# Tracing mutations in a minibinder against protein adenylyltransferase

The target was protein adenylyltransferase from Pseudomonadota.

Target sequence: MDRYDASHDRYCYPASSVLRNRLNIQDMDDLEAAEREITASTITRVHYTAPPYSLENMKQLHRQLFSDLYEWAGEIRTVDISKGGTRFCTCARIEAEALKIFIKLQEVDWLRKQDKDSFCGLLAEYYCELNMIHPFREGNGRQGSAHSL

Starting binder sequence: MSKKKKKKKKKKKKIVKRLGKVLKNVDEDYYPEILEKALILAVRGDFDSPSFKFFKKLIKSKFK

A model of the two together, with the target as the first chain:
């Protein structure tokens, strides 16, 4: 649907929306393809970690997935970002807002005691909350383009 | 409803529908592991087709 809104921040090559990367790829479509290929490989090495969870778990997962592509893998972003005109959480608040979400998840015992319909609804709700925090600078961004298939 | 709230509600409905299909035959004993896989999906930045395809693959491996 939407790409991340254009930004010329410290994560990008000069005068570009393309994220700096270890492969020195400066074409957006080529970077998106490389990211898909790399994460398809790195994700096979991720294994289950039981609750409890926190932002630290998300940082570790991001590092595991993206270290071959981005030097900042596993680091919370230090710039603000938006998509389709909707701003994600300001970077100064990422840690506090993520903590609130994981405390709520702990209070409901990591969704262990939910029937199927409740589980699906709650999981979607918490996923959407985490997605609005968006702790990491993302390397791709197009939605609704032919390349997003 | 504001544009921001309407867009978020539409996204939540899409996610609930896709999750319902994937979790149709999943034993409730595996729900904590499914929650962990959703964290992986959130780390990848957005609910796009490649990330969700991975999520489905991880969940399917638990049905064997």
């Amino acid at each position: 649907m939407d790409r991340y809104d254009a930004s010329h921040d410290r994560y990008c090559y000069p005068a570009s929306s393309v994220l700096r990367n270890r492969l020195n790829i400066q074409d957006m479509d080529d970077l998106e393809a490389a990211e898909r290929e790399i994460t398809a490989s790195t994700i096979t090495r991720v294994h289950y970690t039981a609750p409890p969870y926190s932002l630290e778990n998300m940082k570790q997962l991001h590092r595991q997935l993206f270290s071959d592509l981005y030097e900042w893998a596993g680091e919370i972003r230090t710039v603000d970002i938006s998509k389709g005109g909707t701003r994600f959480c300001t970077c100064a608040r990422i840690e506090a807002e993520a903590l609130k979400i994981f405390i709520k998840l702990q209070e409901v015992d990591w969704l262990r005691k939910q029937d199927k319909d409740s589980f699906c609804g709650l999981l979607a709700e918490y996923y959407c909350e985490l997605n609005m925090i968006h702790p990491f600078r993302e390397g791709n961004g197009r939605q609704g383009s032919a390349h997003s298939l | 409803m504001s544009k921001k709230k309407k867009k978020k509600k539409k996204k939540k409905k899409k996610i609930v529908k896709r999750l319902g299909k994937v979790l149709k035959n999943v034993d409730e004993d595996y729900y904590p592991e499914i929650l962990e896989k959703a964290l992986i999906l959130a780390v990848r930045g957005d609910f796009d087709s490649p990330s969700f395809k991975f999520f489905k693959k991880l969940i399917k491996s638990k049905f064997k």

All structures here were predicted, and every binding outcome was computed from their interfaces rather than measured.

## Mutant 1

With K7R, K12E, A38P and F54M, the binder ranked far worse than the starting sequence. It could not be placed reliably on the target, so its new contacts were unknown. Binder A38 had sat within helix 2 against target L123, where proline may have disrupted the backbone. K12E also reversed a charge beside target C128.

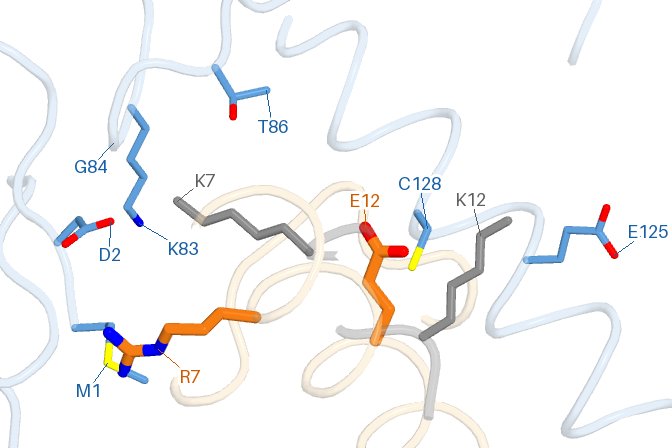
K12E and K7R overlaid on the earlier pose near target K83, E125 and C128, with old side chains gray, new ones orange and target residues blue. In every panel, a dashed line is a polar contact in that particular model; some don't hold up in repeat predictions, and the text doesn't count them.

## Mutant 2

The combination of K7E, V26A, K37L and V43L scored below the starting sequence, which remained the parent. Of these binder positions, only V43 had been firmly engaged, nestled among target M58, L61, H62 and F136. Leucine lost the L61 contact, suggesting that this pocket was sensitive to shape as well as hydrophobicity.

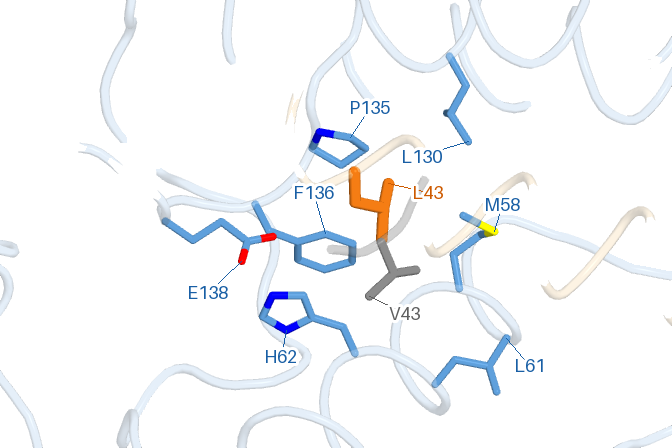
V43L among target M58, L61, H62 and F136.

## Mutant 3

L19F, I40E and L41A were together expected to reduce affinity sharply. In helix 2, binder I40 had rested on target I43 and L61, whereas glutamate lay against target Y48. L41A gave up target Y127, and the binder shifted. Placing a charge on a hydrophobic patch was a plausible cause, though it was not tested alone.

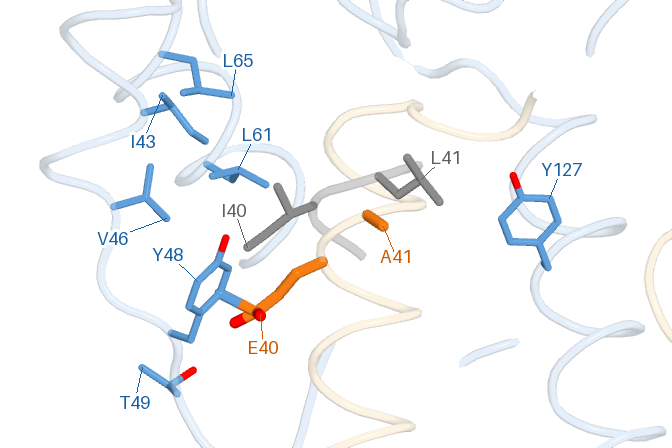
I40E and L41A with target I43, Y48, L61 and Y127.

## Mutant 4

A mutant carrying I15L, L19F, G20V and L23Y scored far below the parent sequence. These helix 1 residues still touched the target around C120, but the salt bridge from binder D46 to target K83 disappeared. The added bulk may have disturbed how the rest of the binder was seated.

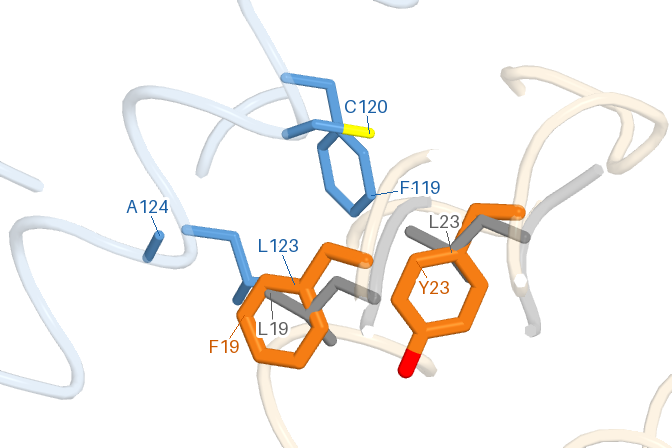
L23Y and L19F beside target F119, C120, L123 and A124.

## Mutant 5

Y31N, I34V and R44Q left the design ranking much worse, with no dependable binding geometry. Binder Y31 and I34 had both leaned on target F119, while binder R44 had hydrogen-bonded to target T39. Smaller side chains might have covered F119 too poorly, but the new contacts could not be assessed.

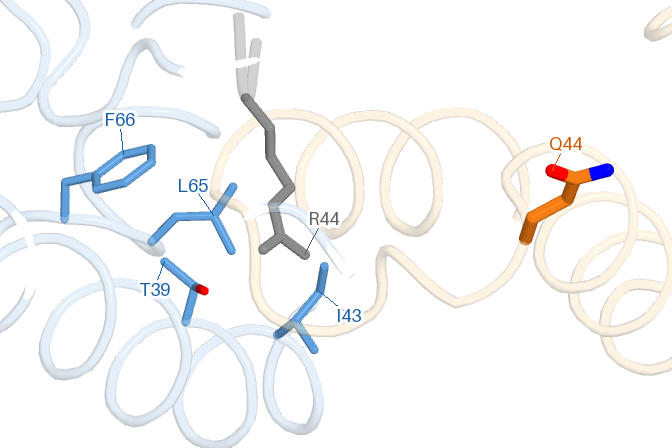
R44Q superimposed on the earlier pose near target T39, I43, L65 and F66.

## Mutant 6

After L19V, L23K, I40L and S49G, predicted affinity fell steeply, and the binder's placement was uncertain. Binder L19 and L23 had covered a largely nonpolar target strip comprising F119, C120, L123 and A124. Shortening one leucine and replacing the other with a charge probably suited that surface poorly, although I40L could also have contributed.

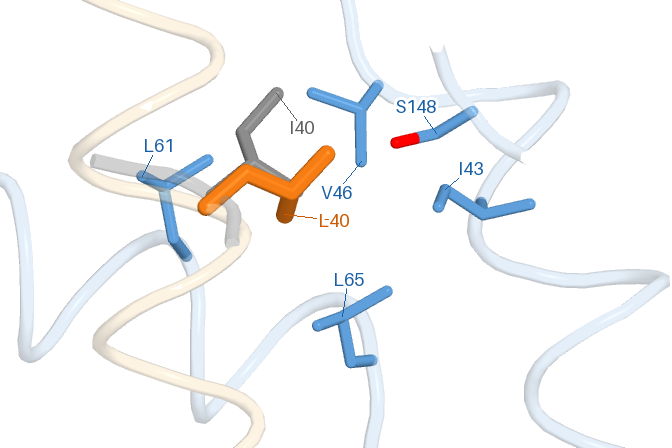
I40L with target I43, V46, L61 and L65.

## Mutant 7

The mutant with R44L, F47W, S51R and K62R ranked better and became the parent sequence. At the end of helix 2, R44L traded a hydrogen bond with target T39 for packing against T39, L65 and F66, a mostly hydrophobic site well matched to leucine. In helix 3, binder R51 formed a salt bridge with target E35, where serine had made no lasting contact.

Binder W47 preserved the packing and backbone hydrogen bond to target Y127, and binder R62 stayed unengaged. The gain plausibly came from positions 44 and 51, but neither was isolated.

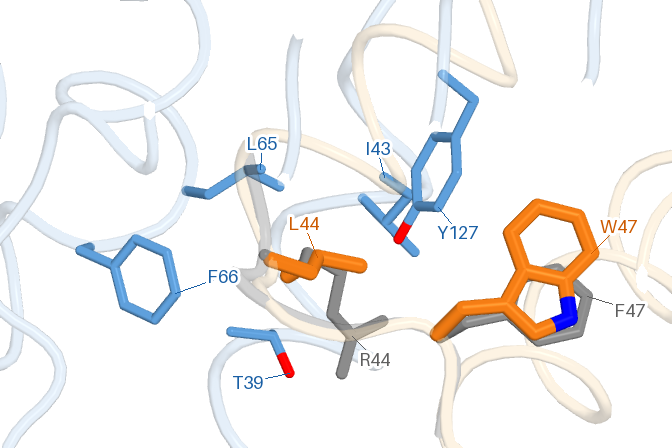
R44L and F47W near target T39, L65, F66 and Y127.

## Mutant 8

Adding V16K, G20K and P50E was expected to enhance affinity, and all three were carried forward. In helix 1, binder V16 had touched target C120, which binder G20 only grazed. Both lysines lay against C120 and formed salt bridges with target D117. Lysine can pack with its hydrocarbon stem while its tip pairs with an acid, which may explain the improvement. Binder E50 made no consistent contact.

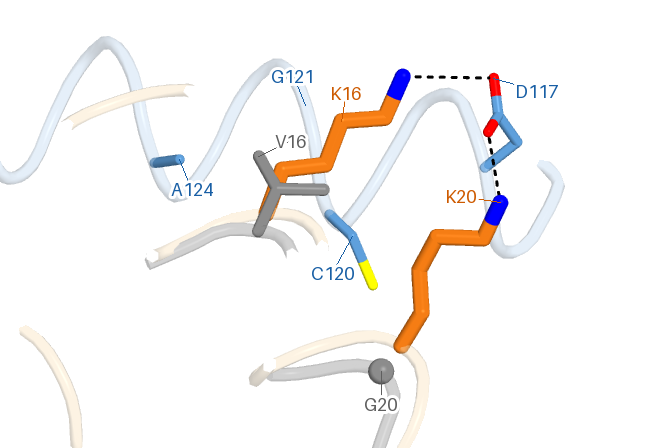
V16K and G20K beside target D117, C120 and G121.

## Mutant 9

K12V, E36H, F54L and I59V produced a design that scored above the parent sequence and replaced it. Binder V12 kept target E125 and C128 and added A124. Binder H36 stayed against target Y48 and Y53 and hydrogen-bonded to T49, whose backbone the glutamate had bound. Binder L54 retained target I43, while binder V59 remained off the interface.

Nearby, binder L39 gained target M58 and L61, and binder I40 gained target V46. Helix 2 may therefore have settled more snugly, although no single mutation could be credited.

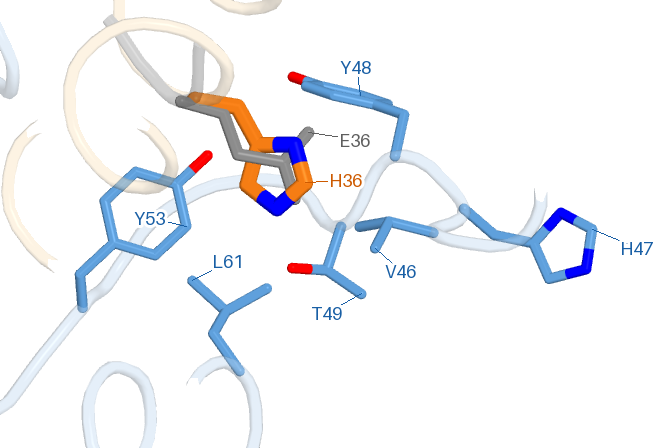
E36H next to target Y48, T49 and Y53.

## Mutant 10

L19S, P32A and D46P sent the score far below that of the new parent sequence. Serine lost the leucine's hold on target C120, L123 and A124. In the loop, proline touched target Y4 but could not replace the aspartate's salt bridges to target R3 and K83. The binder moved, consistent with the loss of both a hydrophobic and a charged anchor.

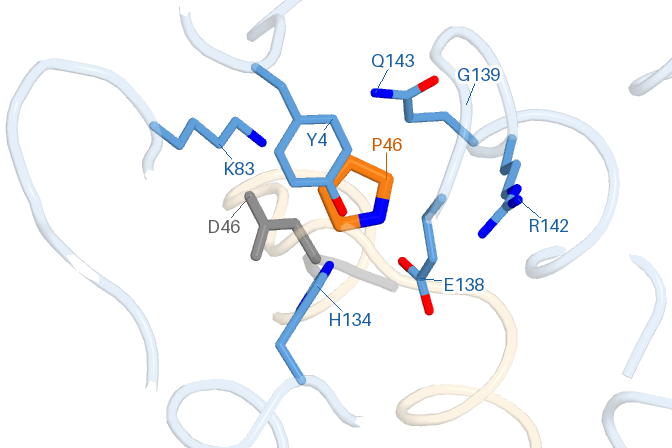
D46P near target Y4, K83, H134 and E138.

## Mutant 11

Combining L19I, L23K and E28F gave a much worse ranking. The binder shifted, and none of the new side chains held onto the target. Binder L23 had rested on target F119, with a backbone hydrogen bond to K116. As in mutant 6, lysine there may have helped dislodge helix 1.

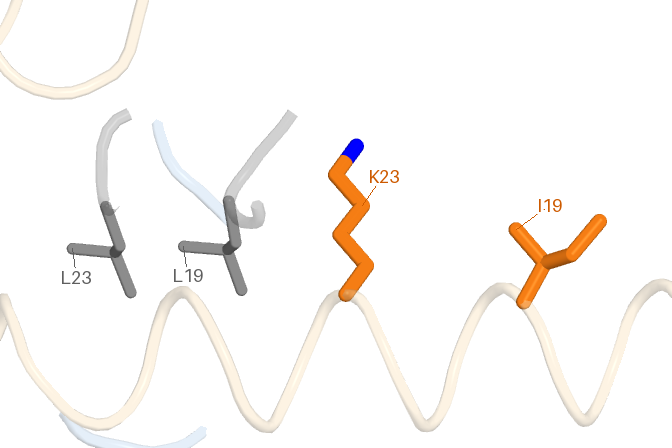
L19I and L23K, with the old binder overlaid on the new pose and no target residue near enough to draw.

## Mutant 12

R18I, Y31W, I34V and V43Q were predicted to reduce affinity. Binder W31 and V34 still met target F119, and position 18 remained unengaged. Binder Q43, however, kept target M58 and F136 while losing L61 and H62. A polar amide was probably a poor substitute for valine in this largely hydrophobic pocket.

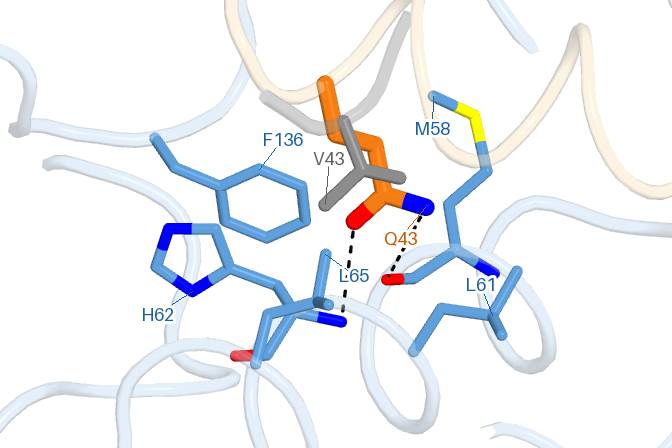
V43Q with target M58, L61, H62 and F136.

## Mutant 13

The design bearing I15A, R18W, H36T and D46Y ranked far worse. Binder A15 still touched target A124, and binder T36 hydrogen-bonded to target Y53 and the T49 backbone. Binder Y46 found no stable partner, forfeiting the salt bridges to target R3 and K83. This again suggested a role for the loop's negative charge, though packing was also lost elsewhere.

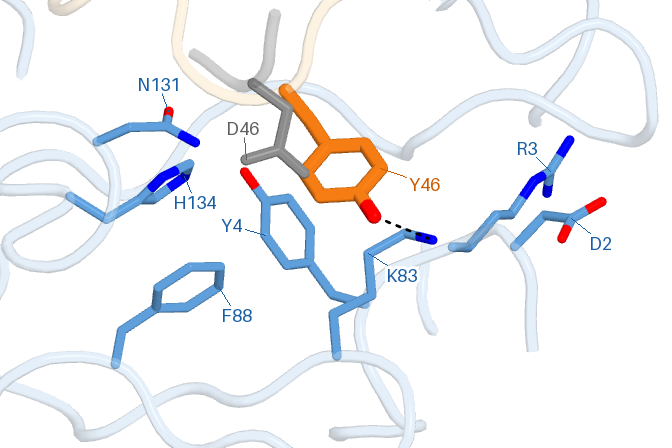
D46Y near target R3, Y4 and K83.

## Mutant 14

With L19F, Y31K, A42E and L44M, the mutant scored below the parent sequence. Binder M44 lacked leucine's contact with target F66. Binder E42 gained a hydrogen bond to target N131 but brought a charge against Y127 and L130, where alanine had fitted. The cost of stripping water from that charge may have outweighed the new contacts, including binder F19 reaching target Y127.

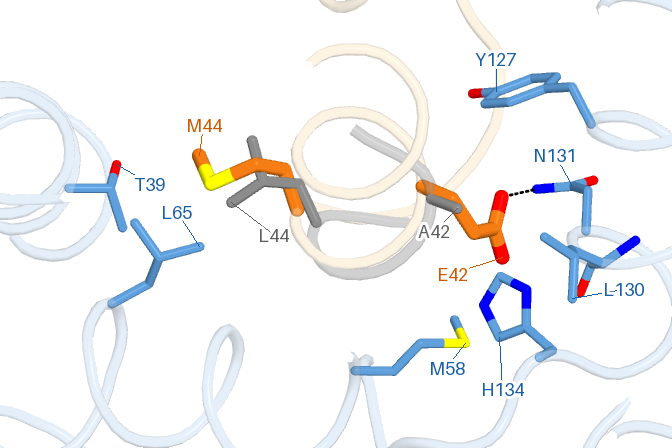
L44M and A42E among target T39, L65, Y127, L130 and N131.

## Mutant 15

K4T, V43R and L54M lowered the expected affinity. Binder R43 touched the same target residues as valine had, but introduced a long, charged side chain among them. Binder L39 lost target M58 and L61, possibly through crowding by the arginine. Binder M54 also let go of target I43, offering another explanation.

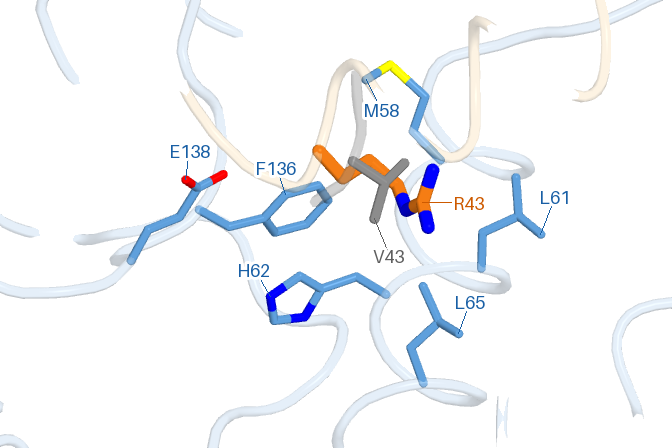
V43R beside target M58, L61, H62 and F136.

## Mutant 16

The set K16H, K20G and D48N ranked about level with the parent sequence, which was retained. The lysine salt bridges to target D117 vanished, but binder H16 hydrogen-bonded to D117 and still lay against target C120 and G121. Those bridges thus appeared replaceable, at least when another polar contact took over.

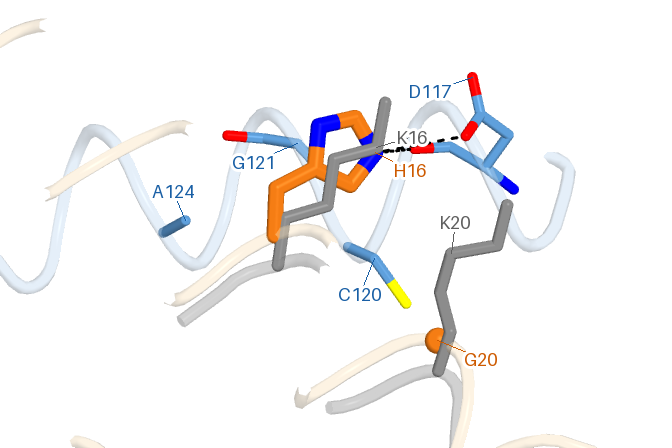
K16H and K20G with target D117, C120 and G121.

## Mutant 17

For P32E, E33P, L39H and L58H, the prediction was a large drop in affinity. Binder H39 hydrogen-bonded to target Y126 but lost M58 and L61, while binder H58 only brushed target I43. A new salt bridge from binder E32 to target R112 did not rescue the design. Weaker hydrophobic packing was a likely cost, and proline may also have strained the start of helix 2.

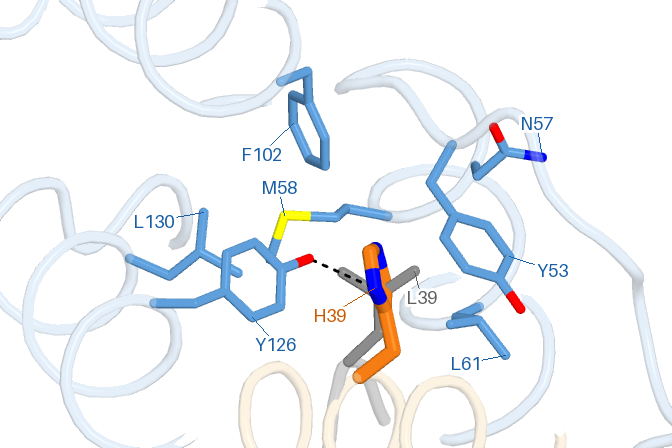
L39H among target Y53, M58, L61, F102 and Y126.

## Mutant 18

Introducing A42K, G45Y, D46Q and D48V made the binder rank worse. G45Y removed backbone hydrogen bonds to target Y127 and E138, perhaps because the loop needed a conformation that favored glycine. Binder Q46 engaged target E138 instead of R3 and K83. Like glutamate earlier, binder K42 hydrogen-bonded to target N131 while placing a charged residue against L130.

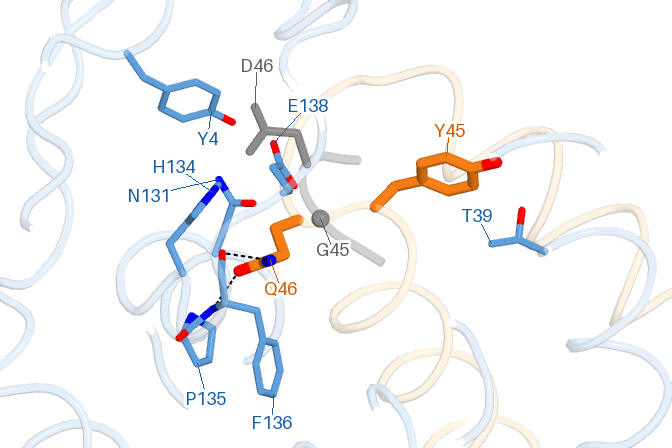
D46Q and G45Y near target N131, H134 and E138.

## Mutant 19

L19I, K20F, E28A and L39F left predicted affinity essentially unchanged and were not adopted. Binder F39 kept leucine's partners and added target N57, suggesting room for a larger nonpolar group. Binder F20 replaced the salt bridge to target D117 with packing. Binder I19 retained target C120, L123 and A124, so L19I alone was unlikely to explain mutant 11.

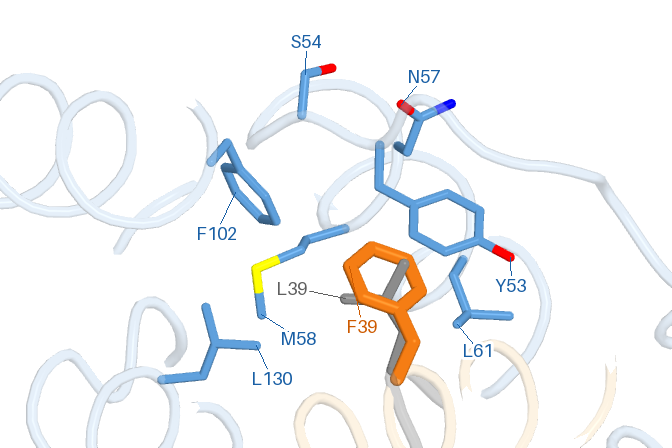
L39F with target Y53, N57, M58, L61 and F102.

## The resulting design

Mutant 9 was the best design overall, combining its own mutations with those of mutants 7 and 8. It ranked far better than the starting sequence, and its interface was predicted with confidence.

Final binder sequence: MSKKKKKKKKKVKKIKKRLKKVLKNVDEDYYPEILHKALILAVLGDWDSERFKLFKKLVKSRFK

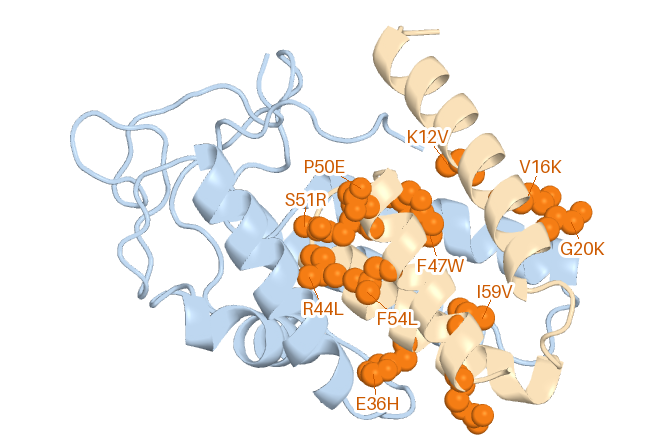
The whole final complex, with the target pale blue, the binder pale orange and side chains differing from the start shown as orange spheres.

## What the predictions favored

The predictions favored a hydrophobic face on binder helix 2: leucine or phenylalanine at 39 against target Y53 and F102, isoleucine at 40 against target L61, valine at 43 beside target M58 and F136, and leucine at 44 against target L65 and F66. Alanine suited positions 38 and 42. On helix 1, leucine or isoleucine at 19 and leucine at 23 covered the target strip from F119 to A124.

Around this core, the preferred binder loop had G45 for backbone hydrogen bonds, D46 for target R3 and K83, and an aromatic residue at 47 for target Y127. Better-ranked designs also paired binder R51 with target E35 and offered target D117 a lysine or histidine at 16, while position 20 was permissive.

Because mutations always came in groups, the liabilities were inferred. The predictions argued against replacing binder V43 or D46, putting proline within helix 2, and placing polar or charged side chains at binder positions 19, 23, 39, 40 or 42, even where they made a new hydrogen bond.